Q: What surface does this nanobody cover on its target, 5-carboxymethyl-2-hydroxymuconate Delta-isomerase from Geodermatophilaceae?

Target: MPHVRINYSSNLPGFDAGLVIDRVVRALVDTGDFKEASIKARAYRADVFEIGLSSHGRGFVDAAIKVMPGRSDEAKAKVAELVCETIKSCGSWPKDVEVQISADVTDLSPAYSKTVVGSSAS

Starting nanobody: QVQLVESGGGLVQPGGSLRLSCAASGSSSSLLVHGWYRQAPGKQRELVAHITPFDFTKYADSVKGRFTISRDNAKNTVYLQMNSLKPEDTAVYYCNEGELGAFLYYSNREGGYQSWGQGTQVTVSS

Computed backbone of the complex, before any changes:
Amino acid sequence: MPHVRINYSSNLPGFDAGLVIDRVVRALVDTGDFKEASIKARAYRADVFEIGLSSHGRGFVDAAIKVMPGRSDEAKAKVAELVCETIKSCGSWPKDVEVQISADVTDLSPAYSKTVVGSSAS
Amino acid sequence: QVQLVESGGGLVQPGGSLRLSCAASGSSSSLLVHGWYRQAPGKQRELVAHITPFDFTKYADSVKGRFTISRDNAKNTVYLQMNSLKPEDTAVYYCNEGELGAFLYYSNREGGYQSWGQGTQVTVSS
């Protein structure tokens, strides 16, 4: 059930969002903790952004991951670390930009609902 | 050049235990998945267990509860503790090292980095 949302600043020309999503999804699959078909990932570019009082020489990639409840805080922290390091490994990072990479794992609300249309085809 | 050397195989009676070791040298990446695969005569190589960075583990259903994969990063060594061994566990066991997220569990593509050991024989018979 993981929903992965990655937001990144527009000043990262070597950041391939499609590659990053693919690698993050594959890393999550490799953990064995998530059903492969349930991992939903998306990325958004922030064309307008600030980091502190300056966007010059600063960038970010932020991953928010929502998971089903029931995992310990330690287990969620390990997932966040895995995702953060996976993103770091994918980039051709600009040398003149300090890029902050972060990942955060939170539980889905008890009010979470999901339905499926067009399933069961083999 | 990554080199993987397995040890600890042998002949054991059903119900017995063995501990396989895989010493890794020459690894150049920090996000590596290590695994144990096995191949019985006439069969395809199959995943037994793997361990990711931050110690996520996964097991084949046939070994779950009996086998335990672990890693000692200080020694660059991956272990497979095999308990309650059955004749069906008889195979050559191979250590594997690959890039996280490349092609491990749900992909048969051979495009990612992977290195294999030479294998160690495990034989379970009375």
């Amino acid at each position: 059930m993981p929903h992965v949302r990655i937001n990144y600043s527009s000043n990262l020309p070597g950041f391939d969002a499609g590659l990053v999503i693919d690698r993050v999804v594959r890393a999550l699959v490799d953990t064995g903790d998530f059903k492969e078909a349930s991992i939903k990932a998306r990325a958004y570019r922030a064309d307008v952004f600030e980091i502190g009082l300056s966007s010059h020489g600063r960038g970010f990639v932020d991953a928010a991951i929502k998971v089903m409840p029931g995992r310990s805080d330690e287990a969620k922290a390990k997932v966040a670390e895995l995702v953060c390091e996976t993103i770091k490994s994918c980039g051709s990072w600009p040398k003149d930009v300090e890029v902050q990479i972060s990942a955060d794992v939170t539980d889905l609300s008890p009010a979470y609902s999901k339905t499926v249309v067009g399933s069961s085809a083999s | 050049q990554v080199q993987l050397v397995e040890s600890g195989g042998g002949l054991v009676q059903p119900g017995g235990s063995l501990r396989l070791s895989c010493a890794a040298s020459g690894s150049s990446s920090s996000l590596l998945v290590h695994g144990w695969y096995r191949q019985a005569p006439g069969k395809q190589r199959e995943l037994v267990a793997h361990i990711t960075p931050f110690d996520f583990t996964k097991y084949a259903d046939s070994v779950k509860g009996r086998f335990t994969i672990s890693r000692d990063n200080a020694k660059n060594t991956v272990y497979l503790q095999m308990n309650s061994l059955k004749p069906e566990d008889t195979a050559v066991y191979y250590c594997n090292e690959g890039e996280l997220g490349a092609f491990l569990y749900y992909s048969n593509r051979e495009g990612g980095y992977q290195s294999w050991g030479q294998g160690t024989q495990v034989t379970v018979s009375s």

A: It covers two helical stretches, around target Arg23 to Thr31 and Lys78 to Glu85, and a loop containing Asp33. The binder's CDR3 lies mainly along the first stretch, CDR2 spans both, and CDR1 touches the second. Numbering is sequential along each chain. All structures and outcomes here are computed, not measured.

Q: How does Gly101Glu+Ala102Ser+Tyr105Ala compare with the starting design in affinity?

A: It is predicted to fall far short. In CDR3, the Gly101 backbone hydrogen-bonds to target Asp30, Ala102 grazes that residue, and Tyr105 has no steady contact. The variant has no reliable pose, so its contacts cannot explain the drop. The start remains the working design.

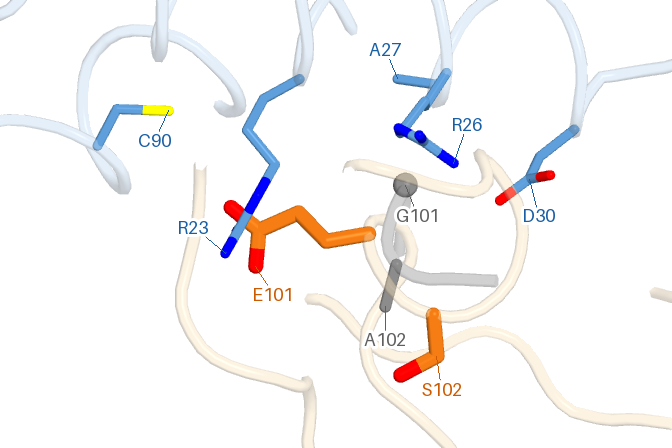
Gly101Glu and Ala102Ser overlaid on the earlier pose near target Arg26 and Asp30, with old side chains gray, new ones orange and target residues blue. Throughout, dashed lines are the polar contacts of just the one model drawn; the discussion ignores those that don't recur across predictions.

Q: Does Thr52Ile+Gly101Glu+Tyr105Ala improve or worsen binding?

A: It greatly improves predicted binding and becomes the working design. In CDR2, Thr52 meets only target Asp30, while Ile52 also reaches Thr31 and Leu82, plausibly a better nonpolar fit between the helices. Glu101 gives up the backbone hydrogen bond and brushes target Ser89, and Ala105 brushes Arg23.

The pose shifts: binder Lys58 and Phe103 now rest against target Asp30, while binder Leu100 loses its packing on Ala27 and Leu82. The previous variant shares both CDR3 replacements, so the difference lies in gaining Ile52, keeping Ala102, or both.

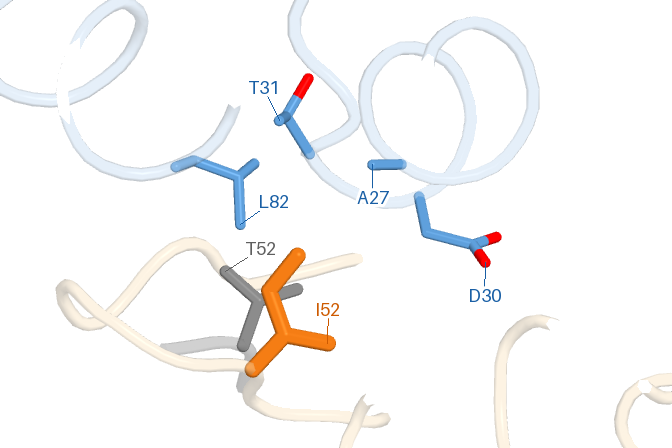
Thr52Ile beside target Ala27, Asp30, Thr31 and Leu82.

Q: Is Ile52Tyr+Phe54Leu+Ser107Lys an upgrade?

A: No, it is a large predicted downgrade, with no dependable pose. Tyrosine may be too bulky for Ile52's place, and leucine removes the ring that Phe54 lays on target Glu81, Leu82 and Glu85. Lysine adds positive charge where Ser107 skims target Arg26. Any of these could contribute.

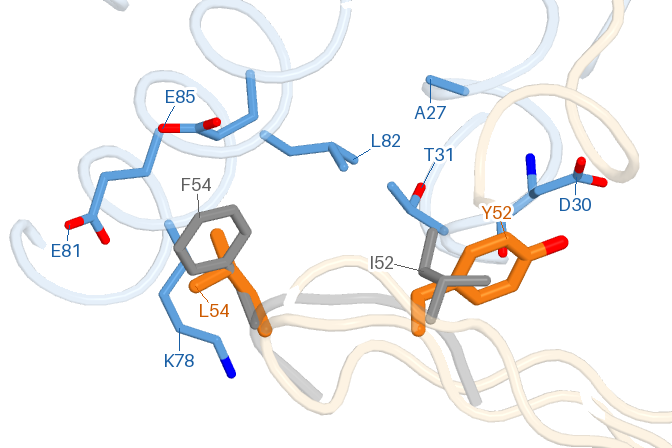
Phe54Leu and Ile52Tyr overlaid on the earlier pose near target Thr31, Leu82 and Glu85.

Q: If we make Leu31Phe+Phe56Arg+Arg109Gly, do we lose affinity?

A: Yes, predicted affinity falls sharply, and the pose is uncertain. Binder Phe56 nestles among target Thr31, Asp33, Lys78, Val79 and Leu82, a partly hydrophobic site that probably suits arginine poorly. Glycine also removes the salt bridge from Arg109 to target Asp30, and phenylalanine enlarges Leu31 against target Glu85.

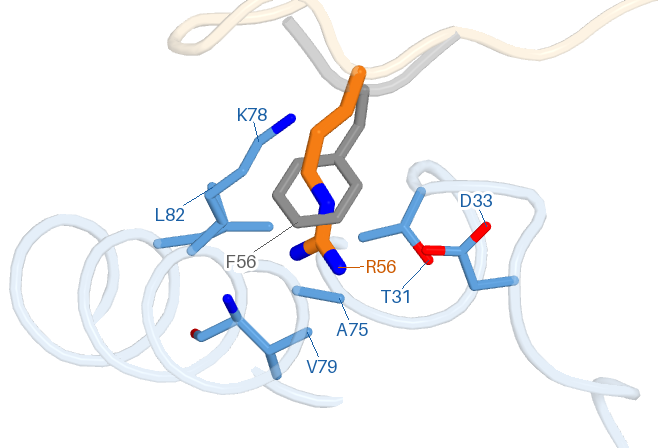
Phe56Arg overlaid on the earlier pose near target Thr31, Asp33, Val79 and Leu82.

Q: How does Ile52Val+Leu100Arg+Ser107Asn measure up to the working design?

A: It is expected to bind far less well, and no clear pose emerges. Valine shortens the side chain that reaches target Thr31 and Leu82, while arginine puts a charge where Leu100 lightly touches target Leu82 and Thr86. Both could weaken nonpolar packing. Asn107 alters only a glancing contact with target Arg26.

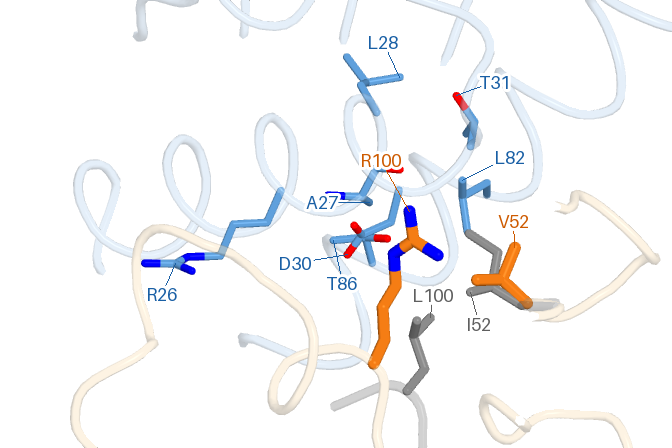
Ile52Val and Leu100Arg overlaid on the earlier pose near target Thr31, Leu82 and Thr86.

Q: Does Leu31Arg+Phe54Tyr+Phe103Arg help or hurt binding?

A: It hurts predicted binding badly. Arginines look suited to target Glu85 and Asp30, which Leu31 and Phe103 respectively lie against, but no trustworthy pose supports such pairing. Those contacts may depend on nonpolar surface, or the hydroxyl added to Phe54 may fit poorly on the second helix.

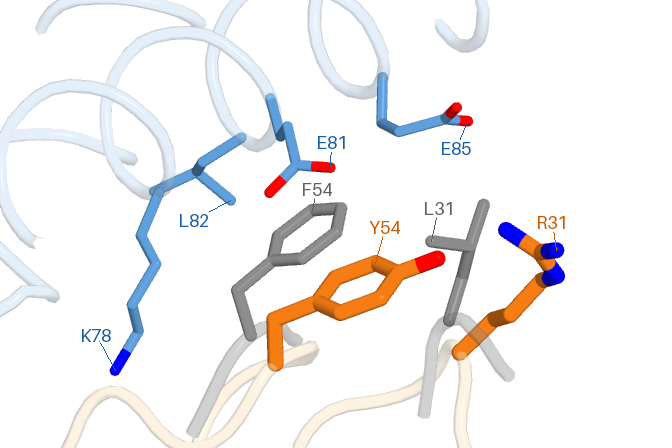
Phe54Tyr and Leu31Arg overlaid on the earlier pose near target Glu81, Leu82 and Glu85.

Q: Would Phe54Asp+Phe56Ile+Leu104Val be an upgrade?

A: No, the prediction is a steep downgrade without a settled pose. Both CDR2 rings over target Leu82 disappear, and Asp54 would probably be repelled by target Glu81 and Glu85. Valine also trims Leu104, which lies against target Arg26 and Ala27.

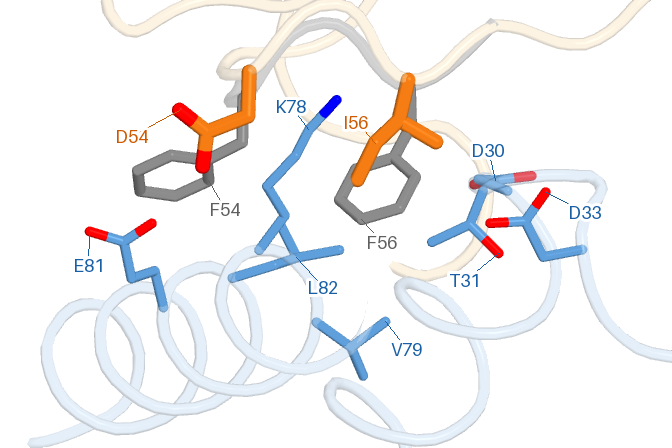
Phe56Ile and Phe54Asp overlaid on the earlier pose near target Val79, Glu81 and Leu82.

Q: Do we lose affinity with Asp55Glu+Lys58Asn?

A: Yes, predicted affinity falls, though the binder still docks. Position 55 has no steady contact either way. Lys58 lies against target Asp30 and Gly32, while Asn58 keeps only Gly32. Losing a long, positive side chain beside the aspartate is the likelier cause, though it is not isolated.

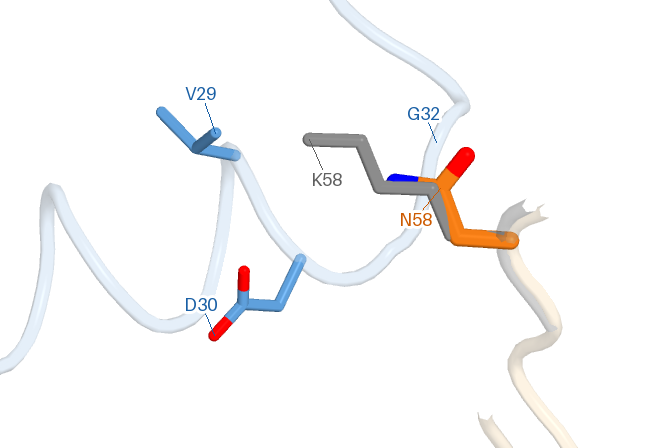
Lys58Asn beside target Val29, Asp30 and Gly32.

Q: Where does Ser29Phe+Gly98Ala+Ala105Tyr stand against the working design?

A: Far below it in predicted affinity, with no convincing pose. Binder Ser29 and Gly98 have no lasting target contact, and Ala105 only grazes target Arg23, so the contacts explain little. Larger side chains might disturb the binder's own loops.

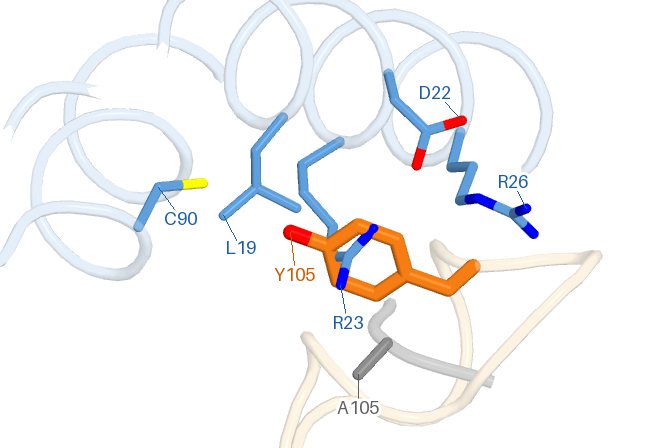
Ala105Tyr overlaid on the earlier pose near target Asp22, Arg23 and Arg26.

Q: Is binding better or worse with Phe56Leu+Thr57Asp?

A: It is modelled as much worse, and the pose is unresolved. Leucine stays hydrophobic but may not fill Phe56's site by target Val79 and Leu82. Thr57 skims target Thr31 and Gly32, so an aspartate there could also be repelled by the flanking Asp30 and Asp33.

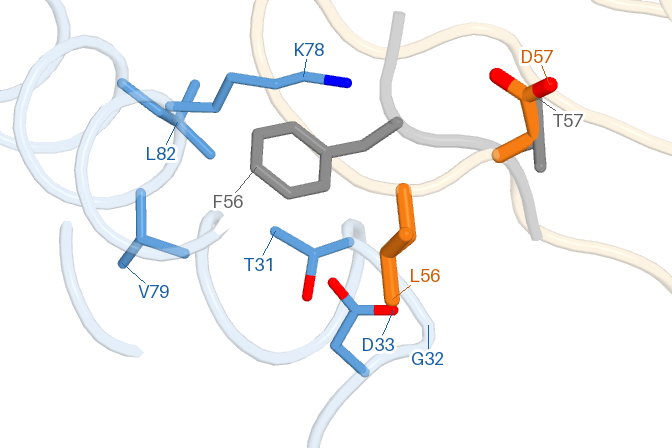
Phe56Leu and Thr57Asp overlaid on the earlier pose near target Gly32, Asp33 and Leu82.

Q: Does Phe54Trp+Asp55Ser+Arg109Lys count as an upgrade?

A: No, it is a major computed downgrade, with no firm pose. Tryptophan may be too large for Phe54's place on target Leu82, and lysine may not reproduce Arg109's salt bridge to target Asp30 despite keeping the charge. Asp55 has no steady contact to lose.

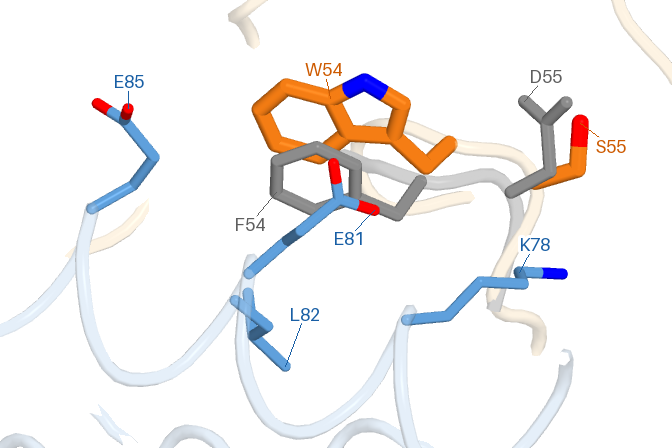
Phe54Trp and Asp55Ser overlaid on the earlier pose near target Lys78, Glu81, Leu82 and Glu85.

Q: Does Leu32Lys+Ser107Gly cost us affinity?

A: No, we gain predicted affinity, and this becomes the working design. Binder position 32 has no steady contact before or after, and Gly107, like the serine, only skims target Arg26. The new feature is a hydrogen bond from the binder's Ala105 backbone to Arg26. Glycine may let CDR3 bend into that position, but neither replacement can be credited alone.

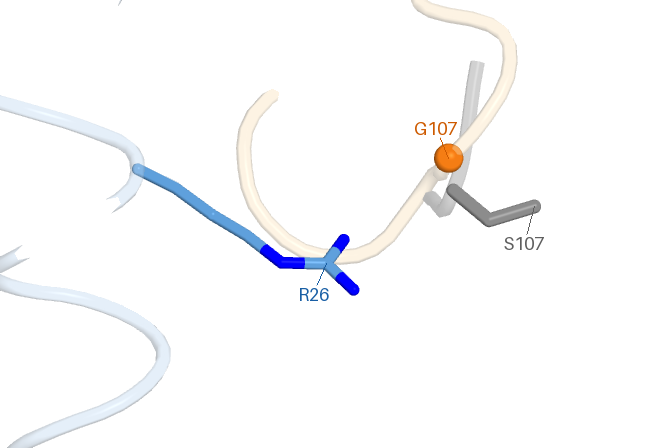
Ser107Gly beside target Arg26.

Q: How does Phe54His+Ala105Val+Gly107Lys compare with the working design?

A: Its predicted affinity is far lower, and its pose is indeterminate. Histidine is smaller and more polar than Phe54, which now covers target Lys78 as well as Glu81, Leu82 and Glu85. Branched Val105 could disturb the backbone hydrogen bond to target Arg26, and Lys107 brings a like charge near that arginine.

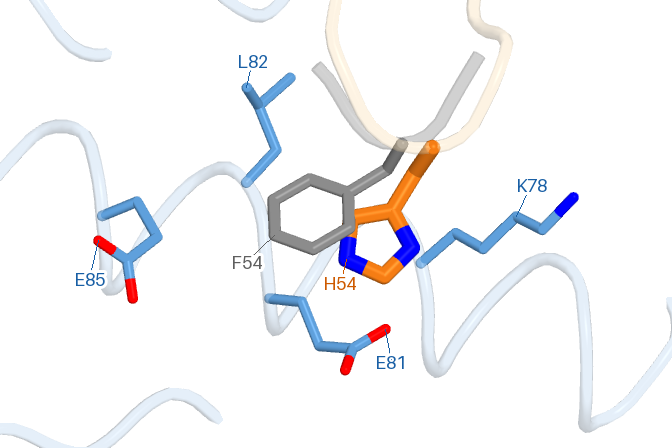
Phe54His overlaid on the earlier pose near target Lys78, Glu81, Leu82 and Glu85.

Q: Does Phe56Tyr+Thr57Asp strengthen or weaken binding?

A: It weakens predicted binding greatly, leaving no credible pose. The ring survives, but its hydroxyl may fit poorly near target Val79 and Leu82. Asp57, beside the target's acidic loop, is shared with the Leu56 variant and could account for both results.

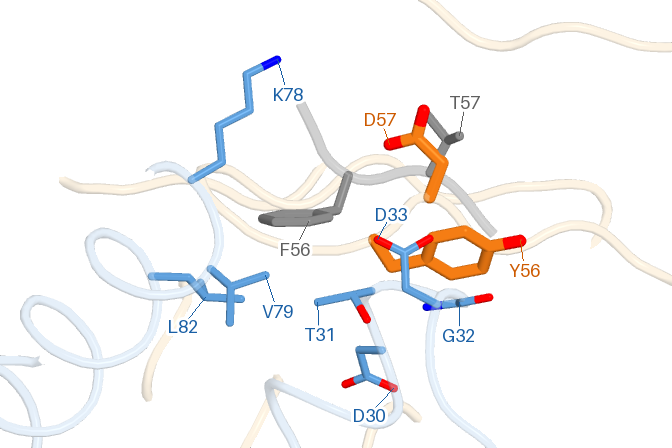
Phe56Tyr and Thr57Asp overlaid on the earlier pose near target Asp30, Asp33, Val79 and Leu82.

Q: Is Glu101Gly+Ala105Tyr an upgrade?

A: No, restoring these starting residues is a predicted downgrade, although a pose remains. Glu101 rests on target Ser89, which glycine hardly reaches. Tyr105 leans on target Arg23 but lacks Ala105's backbone hydrogen bond to Arg26. Binder Leu104 gains target Thr86 while losing its own backbone bond to Arg26, and binder Arg109 leaves Arg26 too. The loosened hold on that arginine probably outweighs the new packing.

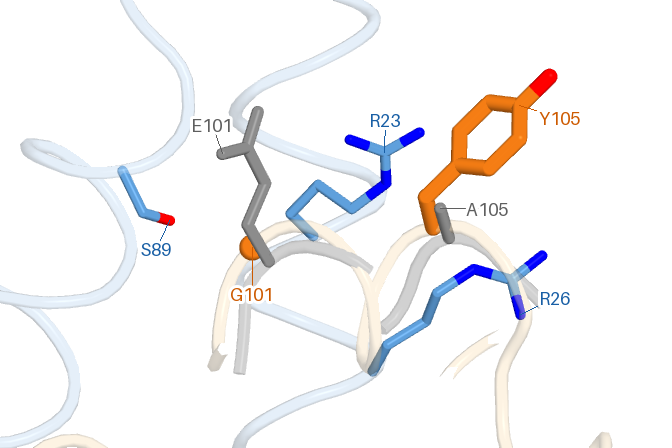
Ala105Tyr and Glu101Gly beside target Arg23, Arg26 and Ser89.

Q: Which design is best overall?

A: The one carrying Leu32Lys+Thr52Ile+Gly101Glu+Tyr105Ala+Ser107Gly. It has a confidently modelled interface and is predicted to bind far better than the start.

Final nanobody: QVQLVESGGGLVQPGGSLRLSCAASGSSSSLKVHGWYRQAPGKQRELVAHIIPFDFTKYADSVKGRFTISRDNAKNTVYLQMNSLKPEDTAVYYCNEGELEAFLAYGNREGGYQSWGQGTQVTVSS

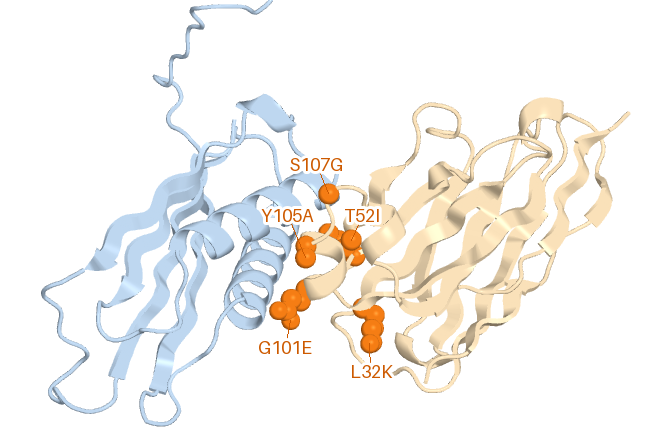
The whole final complex, with the target pale blue, the binder pale orange and side chains that differ from the start as orange spheres.

Q: What does this target want from a binder?

A: The predictions favor hydrophobic CDR2 side chains around target Leu82: Ile52, Phe54 and Phe56, with CDR1's Leu31 alongside on target Glu85. Around target Asp30, they favor binder His50 hydrogen-bonding to its backbone, Phe103 and Lys58 resting against it, and Arg109 forming a salt bridge. In CDR3, they favor Glu101 against target Ser89 and small residues at 105 and 107, with the backbones of Leu104 and Ala105 bonding to target Arg26.

They argue against resizing or adding polarity to the CDR2 hydrophobic cluster, putting an acid at binder position 57, or shortening Lys58 and Arg109. Because every variant combines replacements, these preferences are inferences about groups of changes, and no single position is tested alone.